The target was a CRISPR-associated protein from Bacillota.

Its sequence: MLLNCSNHPNDSWGPAQLEAAGEYGEVIDLPFPQVDPRLDSDQLQVLVREYARRIEAMKPTAVMAAGEFTFLFMLVNRLLRDGVKVICACSKRDTVEKRLPDGSSEKKSIFVFERFREYQLPD

The starting minibinder: GDDDDIELDFDELEDLMDFADELLDYLKKNKKDYSKEVLEEIRDAMFPIMQYYLDYFEENPSKLNDDDGFFYDEFQNYAVQFMLDFQKLLEEVQ

This is the structural model for those sequences.
Amino acid sequence: MLLNCSNHPNDSWGPAQLEAAGEYGEVIDLPFPQVDPRLDSDQLQVLVREYARRIEAMKPTAVMAAGEFTFLFMLVNRLLRDGVKVICACSKRDTVEKRLPDGSSEKKSIFVFERFREYQLPD
Amino acid sequence: GDDDDIELDFDELEDLMDFADELLDYLKKNKKDYSKEVLEEIRDAMFPIMQYYLDYFEENPSKLNDDDGFFYDEFQNYAVQFMLDFQKLLEEVQ
Repeated sequence: MLLNCSNHPNDSWGPAQLEAAGEYGEVIDLPFPQVDPRLDSDQLQVLVREYARRIEAMKPTAVMAAGEFTFLFMLVNRLLRDGVKVICACSKRDTVEKRLPDGSSEKKSIFVFERFREYQLPD
Repeated sequence: GDDDDIELDFDELEDLMDFADELLDYLKKNKKDYSKEVLEEIRDAMFPIMQYYLDYFEENPSKLNDDDGFFYDEFQNYAVQFMLDFQKLLEEVQ
């Protein structure tokens, strides 16, 4: 099972991302927590530990995590240390020309899902 | 700096990621020339920079494109991996 720990539920994922997710099995959503910016580091560590234990109890094949940067970094670091595989979605930037109503052209960036990539535990 | 009125878009984000990649590569190749304390100061400087860009694009998703949620998550993933890689470098120095 792939645990989607983000605020983008799996029913909003494109076909290529869903196909790649099939490598890990069924996708289950577990929303990323709302993080109070007034928490100090010790309080934040307590929440990270509790969330990590909840994730680990679900015994996922991998966790895709995205959310508030400080909490995300601490969570990924904790999960990797506990032997849990944590992945992210990678996209490739592509540039296409967009025809405007006046007949002129404009460049626009689009992002195409390419693959999942694993976060790496420091040696 | 203090240029709060500067608009950011994907090109500025790409420039940040290129700078961060080059910085980390340079520090890895020259790690014997730096004390752990200096490397920690560099890390501590990069963290709020990454946070600033993350906050900006979270509040301004249209600056990335119409598929903002997916790309914002990718930048966030990049920022996390950068900090993990920097932590590895710190552990190698001392």

Every structure and outcome here was a computer prediction, not a laboratory measurement.

Our first mutant of the binder had isoleucine in place of Leu64, histidine in place of Gln81 and arginine in place of Glu91, and at a glance these seemed to hurt predicted binding. Gln81, on the binder's third helix, had hydrogen-bonded to the backbone of target Gln120. A stiffer histidine might have missed that bond, but the mutant could not be placed reliably.

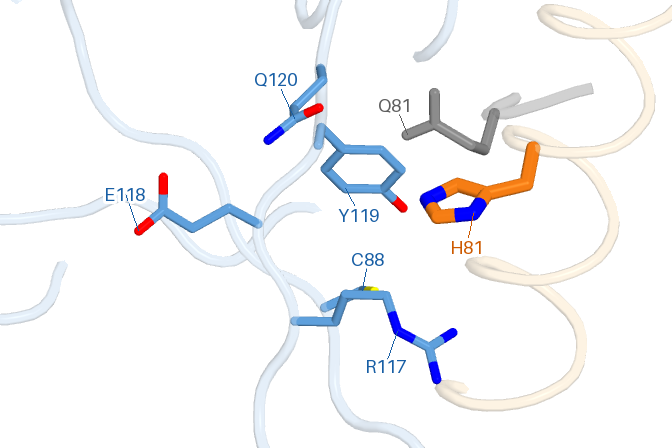
Histidine (orange) in place of Gln81 (gray), with target residues including Tyr119 and Gln120 (blue). Here and below, any dashes link polar atoms that lie close in one sampled model; the description keeps to bonds found in a majority of the models.

Predicted binding, given threonine in place of Asn65 and leucine in place of Gln76, dropped, leaving the pose uncertain. Gln76 had rested against target Leu72 and bonded to the backbone of target Gly67. A leucine side chain could not supply that hydrogen bond.

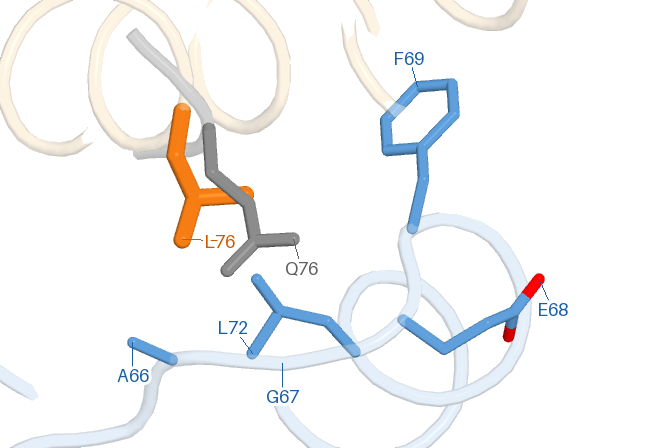
Leucine in place of Gln76, overlaid on the earlier pose, with target Gly67 and Leu72.

With tyrosine in place of Phe10, aspartate in place of Gln51 and histidine in place of Lys88, the target was expected to find the binder a looser partner. Gln51 had touched target Phe69, and Lys88 target Pro122 and Asp123. No dependable structure emerged to explain the loss.

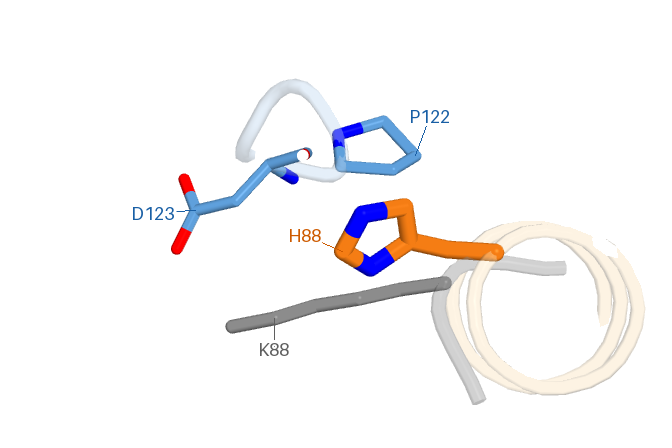
Histidine in place of Lys88, overlaid on the earlier pose, with target Pro122 and Asp123.

Alanine in place of Phe70 and asparagine in place of Asp85 seemed to help predicted binding. Neither third-helix position had held a steady contact. Now Ala70 met target Phe111, Asn85 met target Pro122, and binder Asn77 bonded to the backbone of target Ala89, although some packing on target Phe73 and Tyr119 disappeared. Shedding bulk and charge perhaps let the helix settle against the target's strands. This became the baseline.

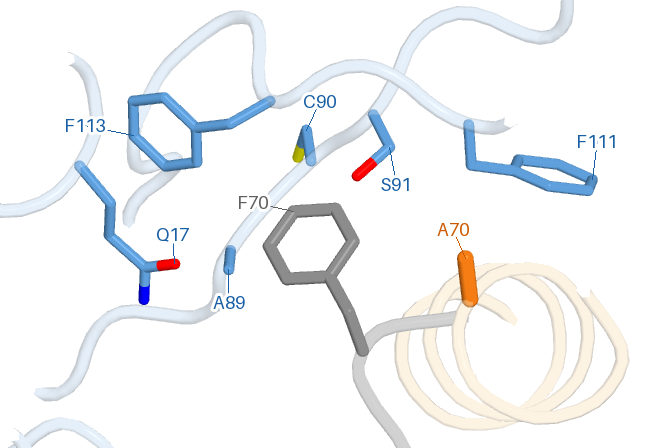
Alanine in place of Phe70, with target Ala89 and Phe111.

Computed binding, given glutamine in place of Glu74, serine in place of Ala79 and phenylalanine in place of Leu84, fell. Glu74 had bonded to the backbone of target Ser91, Ala79 had touched target Phe69, and Leu84 had nestled among target Phe73, Asn77 and Tyr119. A ring may have crowded that last site, though the new arrangement was uncertain.

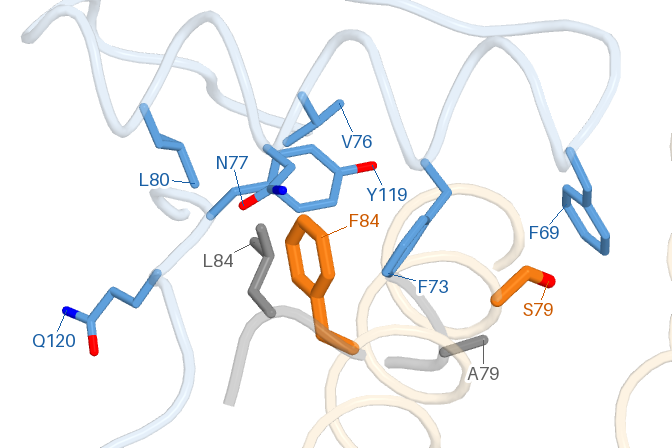
Phenylalanine in place of Leu84 and serine in place of Ala79, with target Phe69, Phe73 and Tyr119.

Glutamate in place of Asp66, serine in place of Gln76, isoleucine in place of Val80 and histidine in place of Lys88 made a far looser predicted partner, with no clear docking position. Serine was plausibly too short to reach target Gly67, and isoleucine may have overfilled valine's place among target Phe69, Leu72, Val76 and Tyr119.

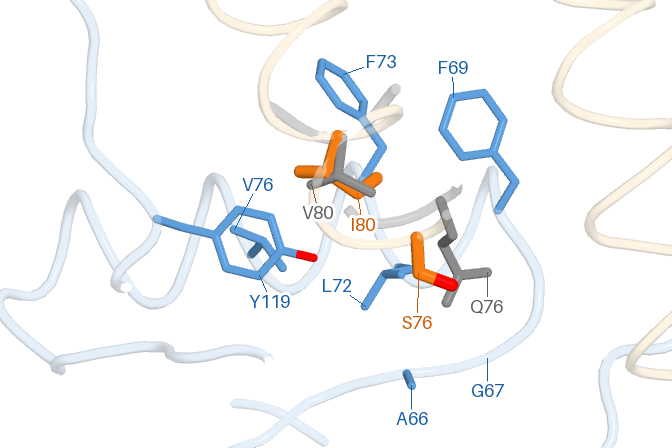
Isoleucine in place of Val80 and serine in place of Gln76, with target Gly67, Leu72 and Val76.

Methionine in place of Phe10, valine in place of Ala79, lysine in place of Glu91 and glutamine in place of Glu92 seemed to hurt modelled binding badly. Phe10 had leaned on target Arg93 and Phe111, and Glu91 had formed a salt bridge with target Arg81. Lysine could have turned that attraction into repulsion, but there was no trustworthy pose to check.

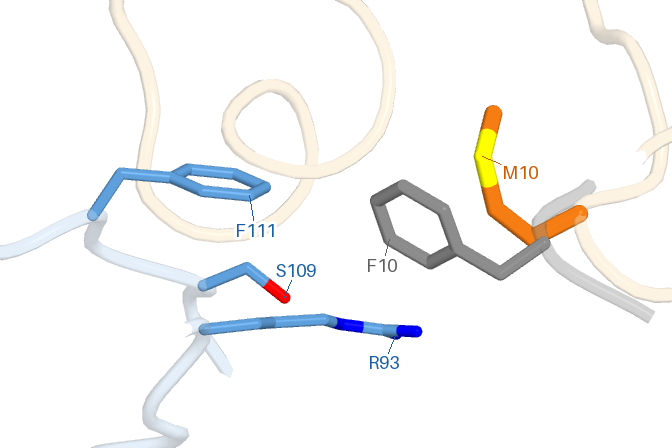
Methionine in place of Phe10, overlaid on the earlier pose, with target Arg93 and Phe111.

Predicted binding, given tyrosine in place of Phe10, lysine in place of Glu22, threonine in place of Asn65 and serine in place of Gln76, dropped sharply. The loop residue Asn65 had touched target Ser109, and Gln76's backbone bond was again at stake. With the complex unresolved, the glutamine remained only a recurring suspect.

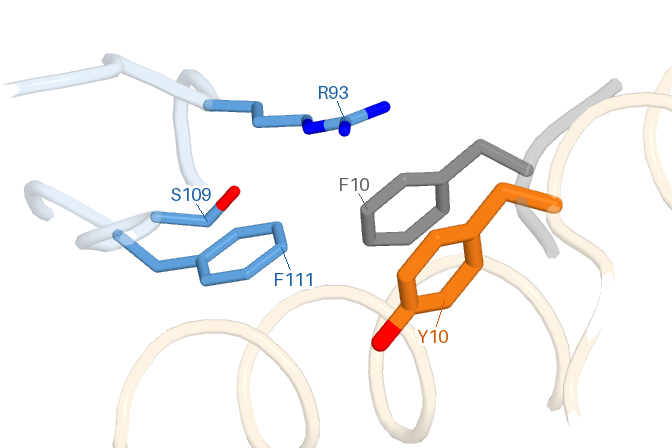
Tyrosine in place of Phe10, overlaid on the earlier pose, with target Arg93, Ser109 and Phe111.

With glutamate in place of Asp67 and valine in place of Phe71, the target was predicted to find an essentially unchanged partner. Both positions let go of target Phe111, and binder Glu74 lost its bond to target Ser91. The contacts did not explain why this cost so little, and the baseline stayed.

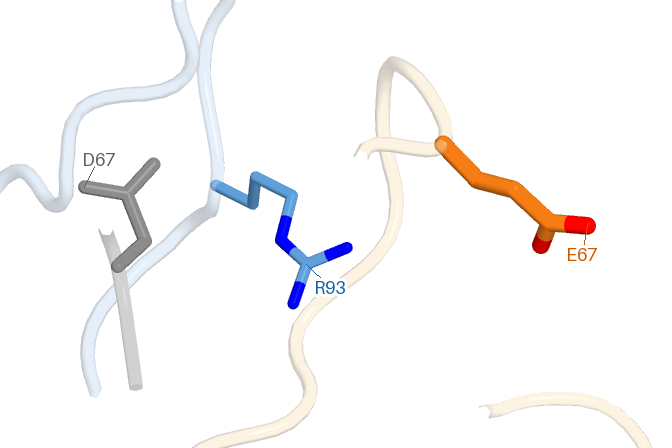
Glutamate in place of Asp67, with the old binder overlaid on the new pose and target Arg93 drawn.

Histidine in place of Gln51 and aspartate in place of Asn65 seemed neutral for predicted binding. Histidine kept the packing against target Phe69, while position 65 left target Ser109 and merely grazed target Lys108. Neither edit was carried forward.

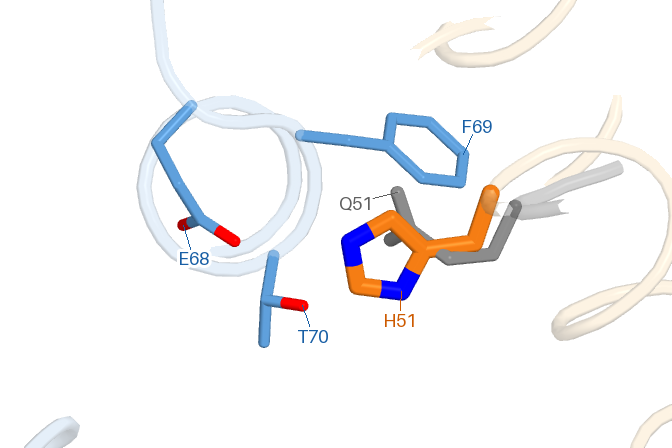
Histidine in place of Gln51, with target Glu68, Phe69 and Thr70.

Modelled binding, given glutamate in place of Leu54, arginine in place of Gln76 and glutamate in place of Ala79, declined, and no convincing complex formed. Leu54 and Ala79 had both lain against target Phe69. Burying charges beside that nonpolar ring was probably costly, and arginine may also have forfeited the bond to target Gly67.

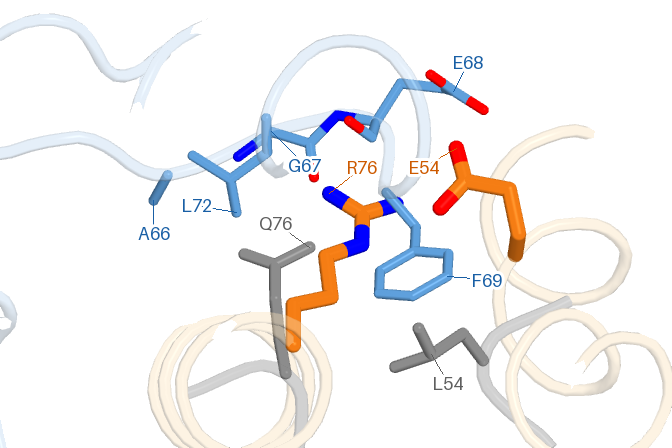
Arginine in place of Gln76 and glutamate in place of Leu54, with target Gly67, Glu68 and Phe69.

Tyrosine in place of Phe47, serine in place of Ala70, tyrosine in place of Phe71 and leucine in place of Lys88 gave the target a looser predicted partner. Hydroxyls arrived where nonpolar side chains had met target Phe69, Thr70 and Phe111, and a positive charge vanished beside target Asp123. Either could have mattered, but the new geometry was too doubtful to say.

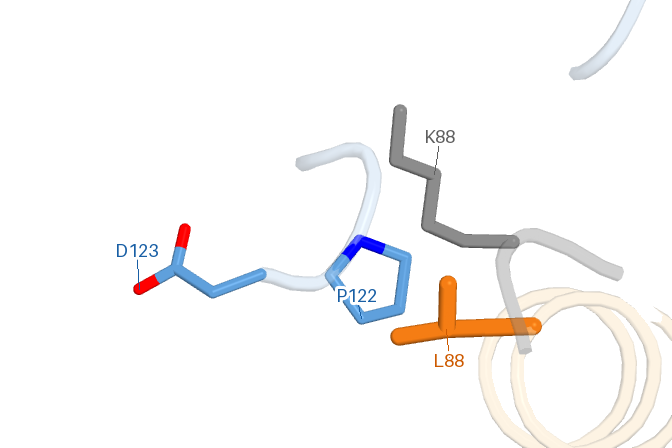
Leucine in place of Lys88, with target Pro122 and Asp123.

Asparagine in place of Asp73 and histidine in place of Lys88 seemed to help computed binding. Position 73, previously without a steady contact, bonded to the backbone of target Ala89, perhaps because an amide can donate hydrogen bonds as well as accept them. His88 kept the packing on target Pro122 and Asp123 and added a bond to the proline's backbone. That histidine had also appeared in two losing mutants, so its company apparently mattered. Both edits entered the baseline.

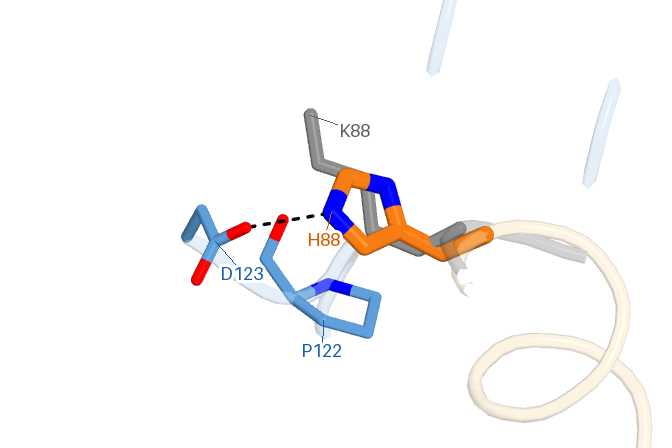
Histidine in place of Lys88, with target Pro122 and Asp123.

Predicted binding, given phenylalanine in place of Met50, aspartate in place of Gln51, methionine in place of Phe71 and asparagine in place of Glu74, rose. Contacts that had become marginal firmed up: Met71 packed against target Phe111, and Asn74 bonded to the backbone of target Ser91. Binder Asp67 also bonded to the backbone of target Phe111, while Phe50 kept hold of target Phe69. These gains presumably outweighed placing Asp51 near the like charge of target Glu68. All four edits were kept.

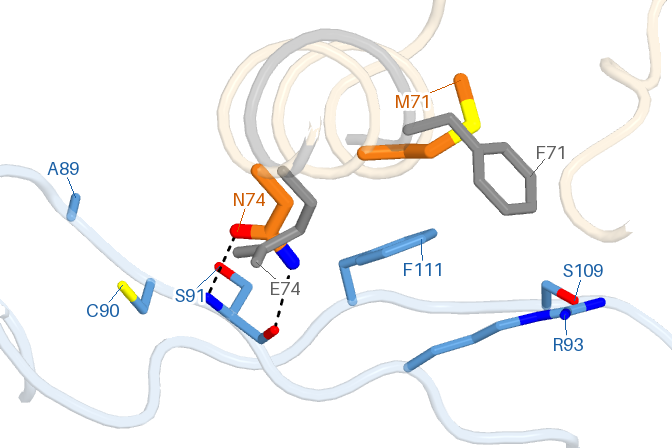
Asparagine in place of Glu74 and methionine in place of Phe71, with target Ser91 and Phe111.

With histidine in place of Phe10, valine in place of Asp51, lysine in place of Met71 and valine in place of Ala79, the target was expected to find a looser partner. Positions 10, 71 and 79 kept their contacts, and the repulsion at 51 was gone. However, binder Phe47 lost target Thr70 and binder Phe50 lost target Phe69, suggesting that the second helix sat less snugly.

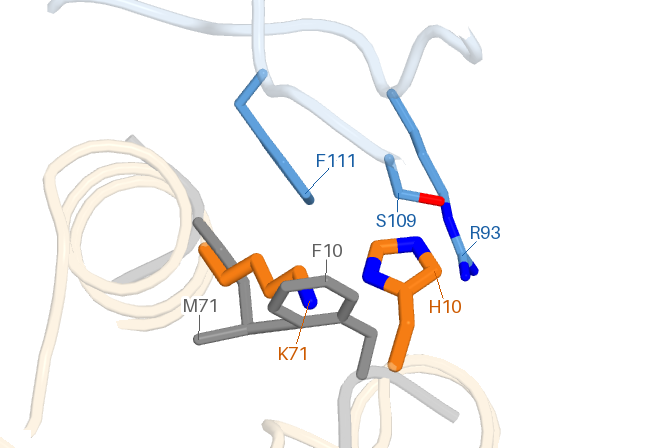
Histidine in place of Phe10 and lysine in place of Met71, with target Arg93 and Phe111.

Tyrosine in place of Leu54, glycine in place of Ala70 and isoleucine in place of Met83 seemed to hurt predicted binding severely. The old residues had touched target Phe69, Phe111 and Phe73, respectively. Tyrosine might have been too bulky, and glycine tends to destabilize helices, but no credible pose tested either idea.

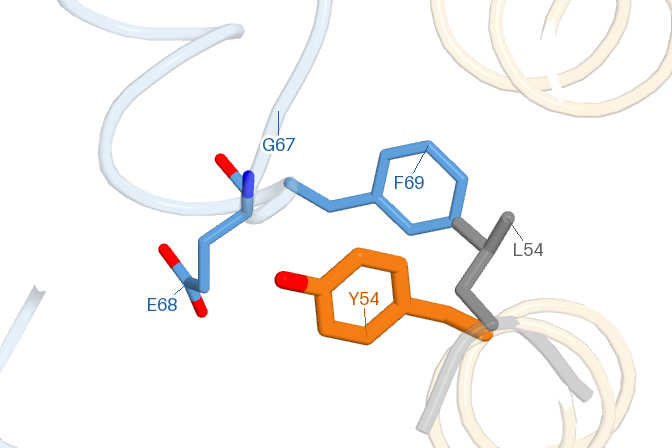
Tyrosine in place of Leu54, with target Gly67, Glu68 and Phe69.

Computed binding, given tyrosine in place of Phe10, aspartate in place of Glu14 and histidine in place of Tyr53, rose. On the first helix, Tyr10 stayed on target Phe111 and traded target Arg93 for Ser109. That arginine kept its salt bridge with binder position 14, lost one with binder Asp11 and gained packing from binder Met71. Position 53 had no steady contact before or after. The rearrangement may have improved the fit, though no edit was isolated, and all three joined the baseline.

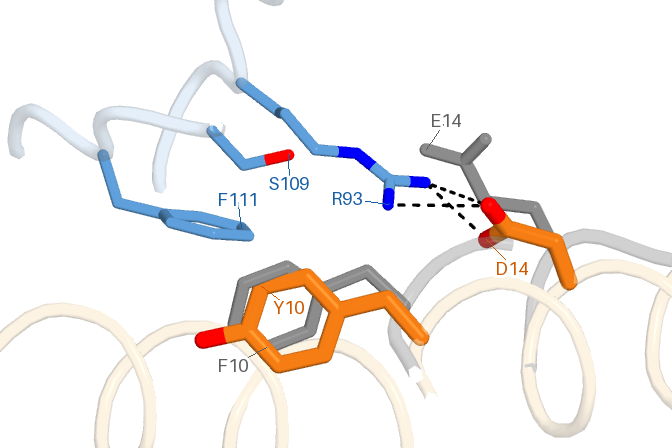
Tyrosine in place of Phe10 and aspartate in place of Glu14, with target Arg93, Ser109 and Phe111.

Leucine in place of Asp51 and serine in place of Asn85 made a looser predicted partner. Leucine kept contact with target Phe69 without repelling target Glu68, and binder Glu58 gained a bond to the backbone of target Phe69. But the shorter Ser85 only brushed target Pro122, which may have outweighed those apparent benefits. The baseline stood.

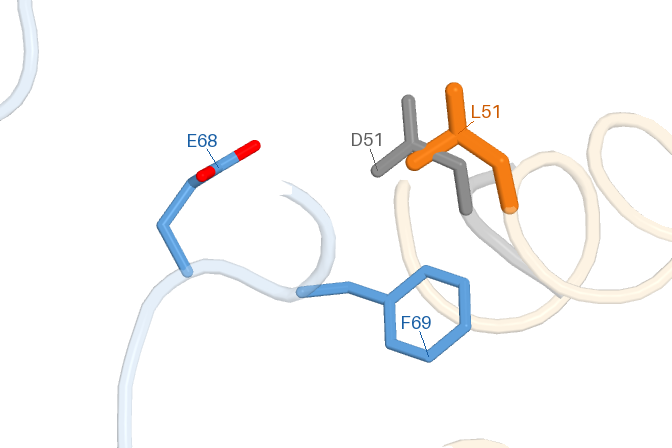
Leucine in place of Asp51, with target Glu68 and Phe69.

The best design overall was therefore the mutant that added Tyr10, Asp14 and His53 to the earlier retained edits. Its interface was confidently modelled, and it was predicted to bind far better than the start.

Its sequence: GDDDDIELDYDELDDLMDFADELLDYLKKNKKDYSKEVLEEIRDAMFPIFDYHLDYFEENPSKLNDDDGAMYNNFQNYAVQFMLNFQHLLEEVQ

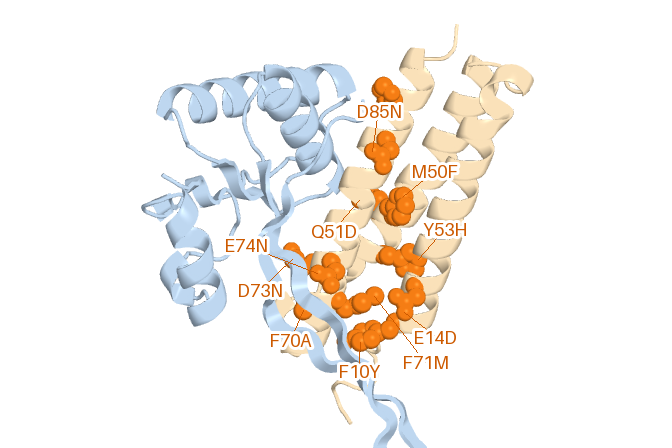
The final complex, with the target pale blue, the binder pale orange and side chains that differ from the start as orange spheres.

So what did this target want? Since edits always came in groups, the lessons were inferences. The predictions favored a nonpolar cradle for target Phe69, built from binder Phe47, Phe50, Leu54, a small Ala79 and Val80, with binder Met83 and Leu84 covering target Phe73. They favored amides at binder positions 73, 74, 76, 77 and 81, each bonding to the target's backbone. Around target Phe111 they favored binder Tyr10, Asp67, a small Ala70 and a flexible Met71. At the edges, they favored binder Asn85 and His88 against target Pro122, and acids at 14 and 91 facing target Arg93 and Arg81.

The predictions went against mutants that replaced binder Gln76, put charge or extra bulk at 54 or 79, enlarged 80 or 84, or reversed the charge at 91. Making position 51 nonpolar did not rescue the mutants that tried it, even though it removed an apparent charge conflict.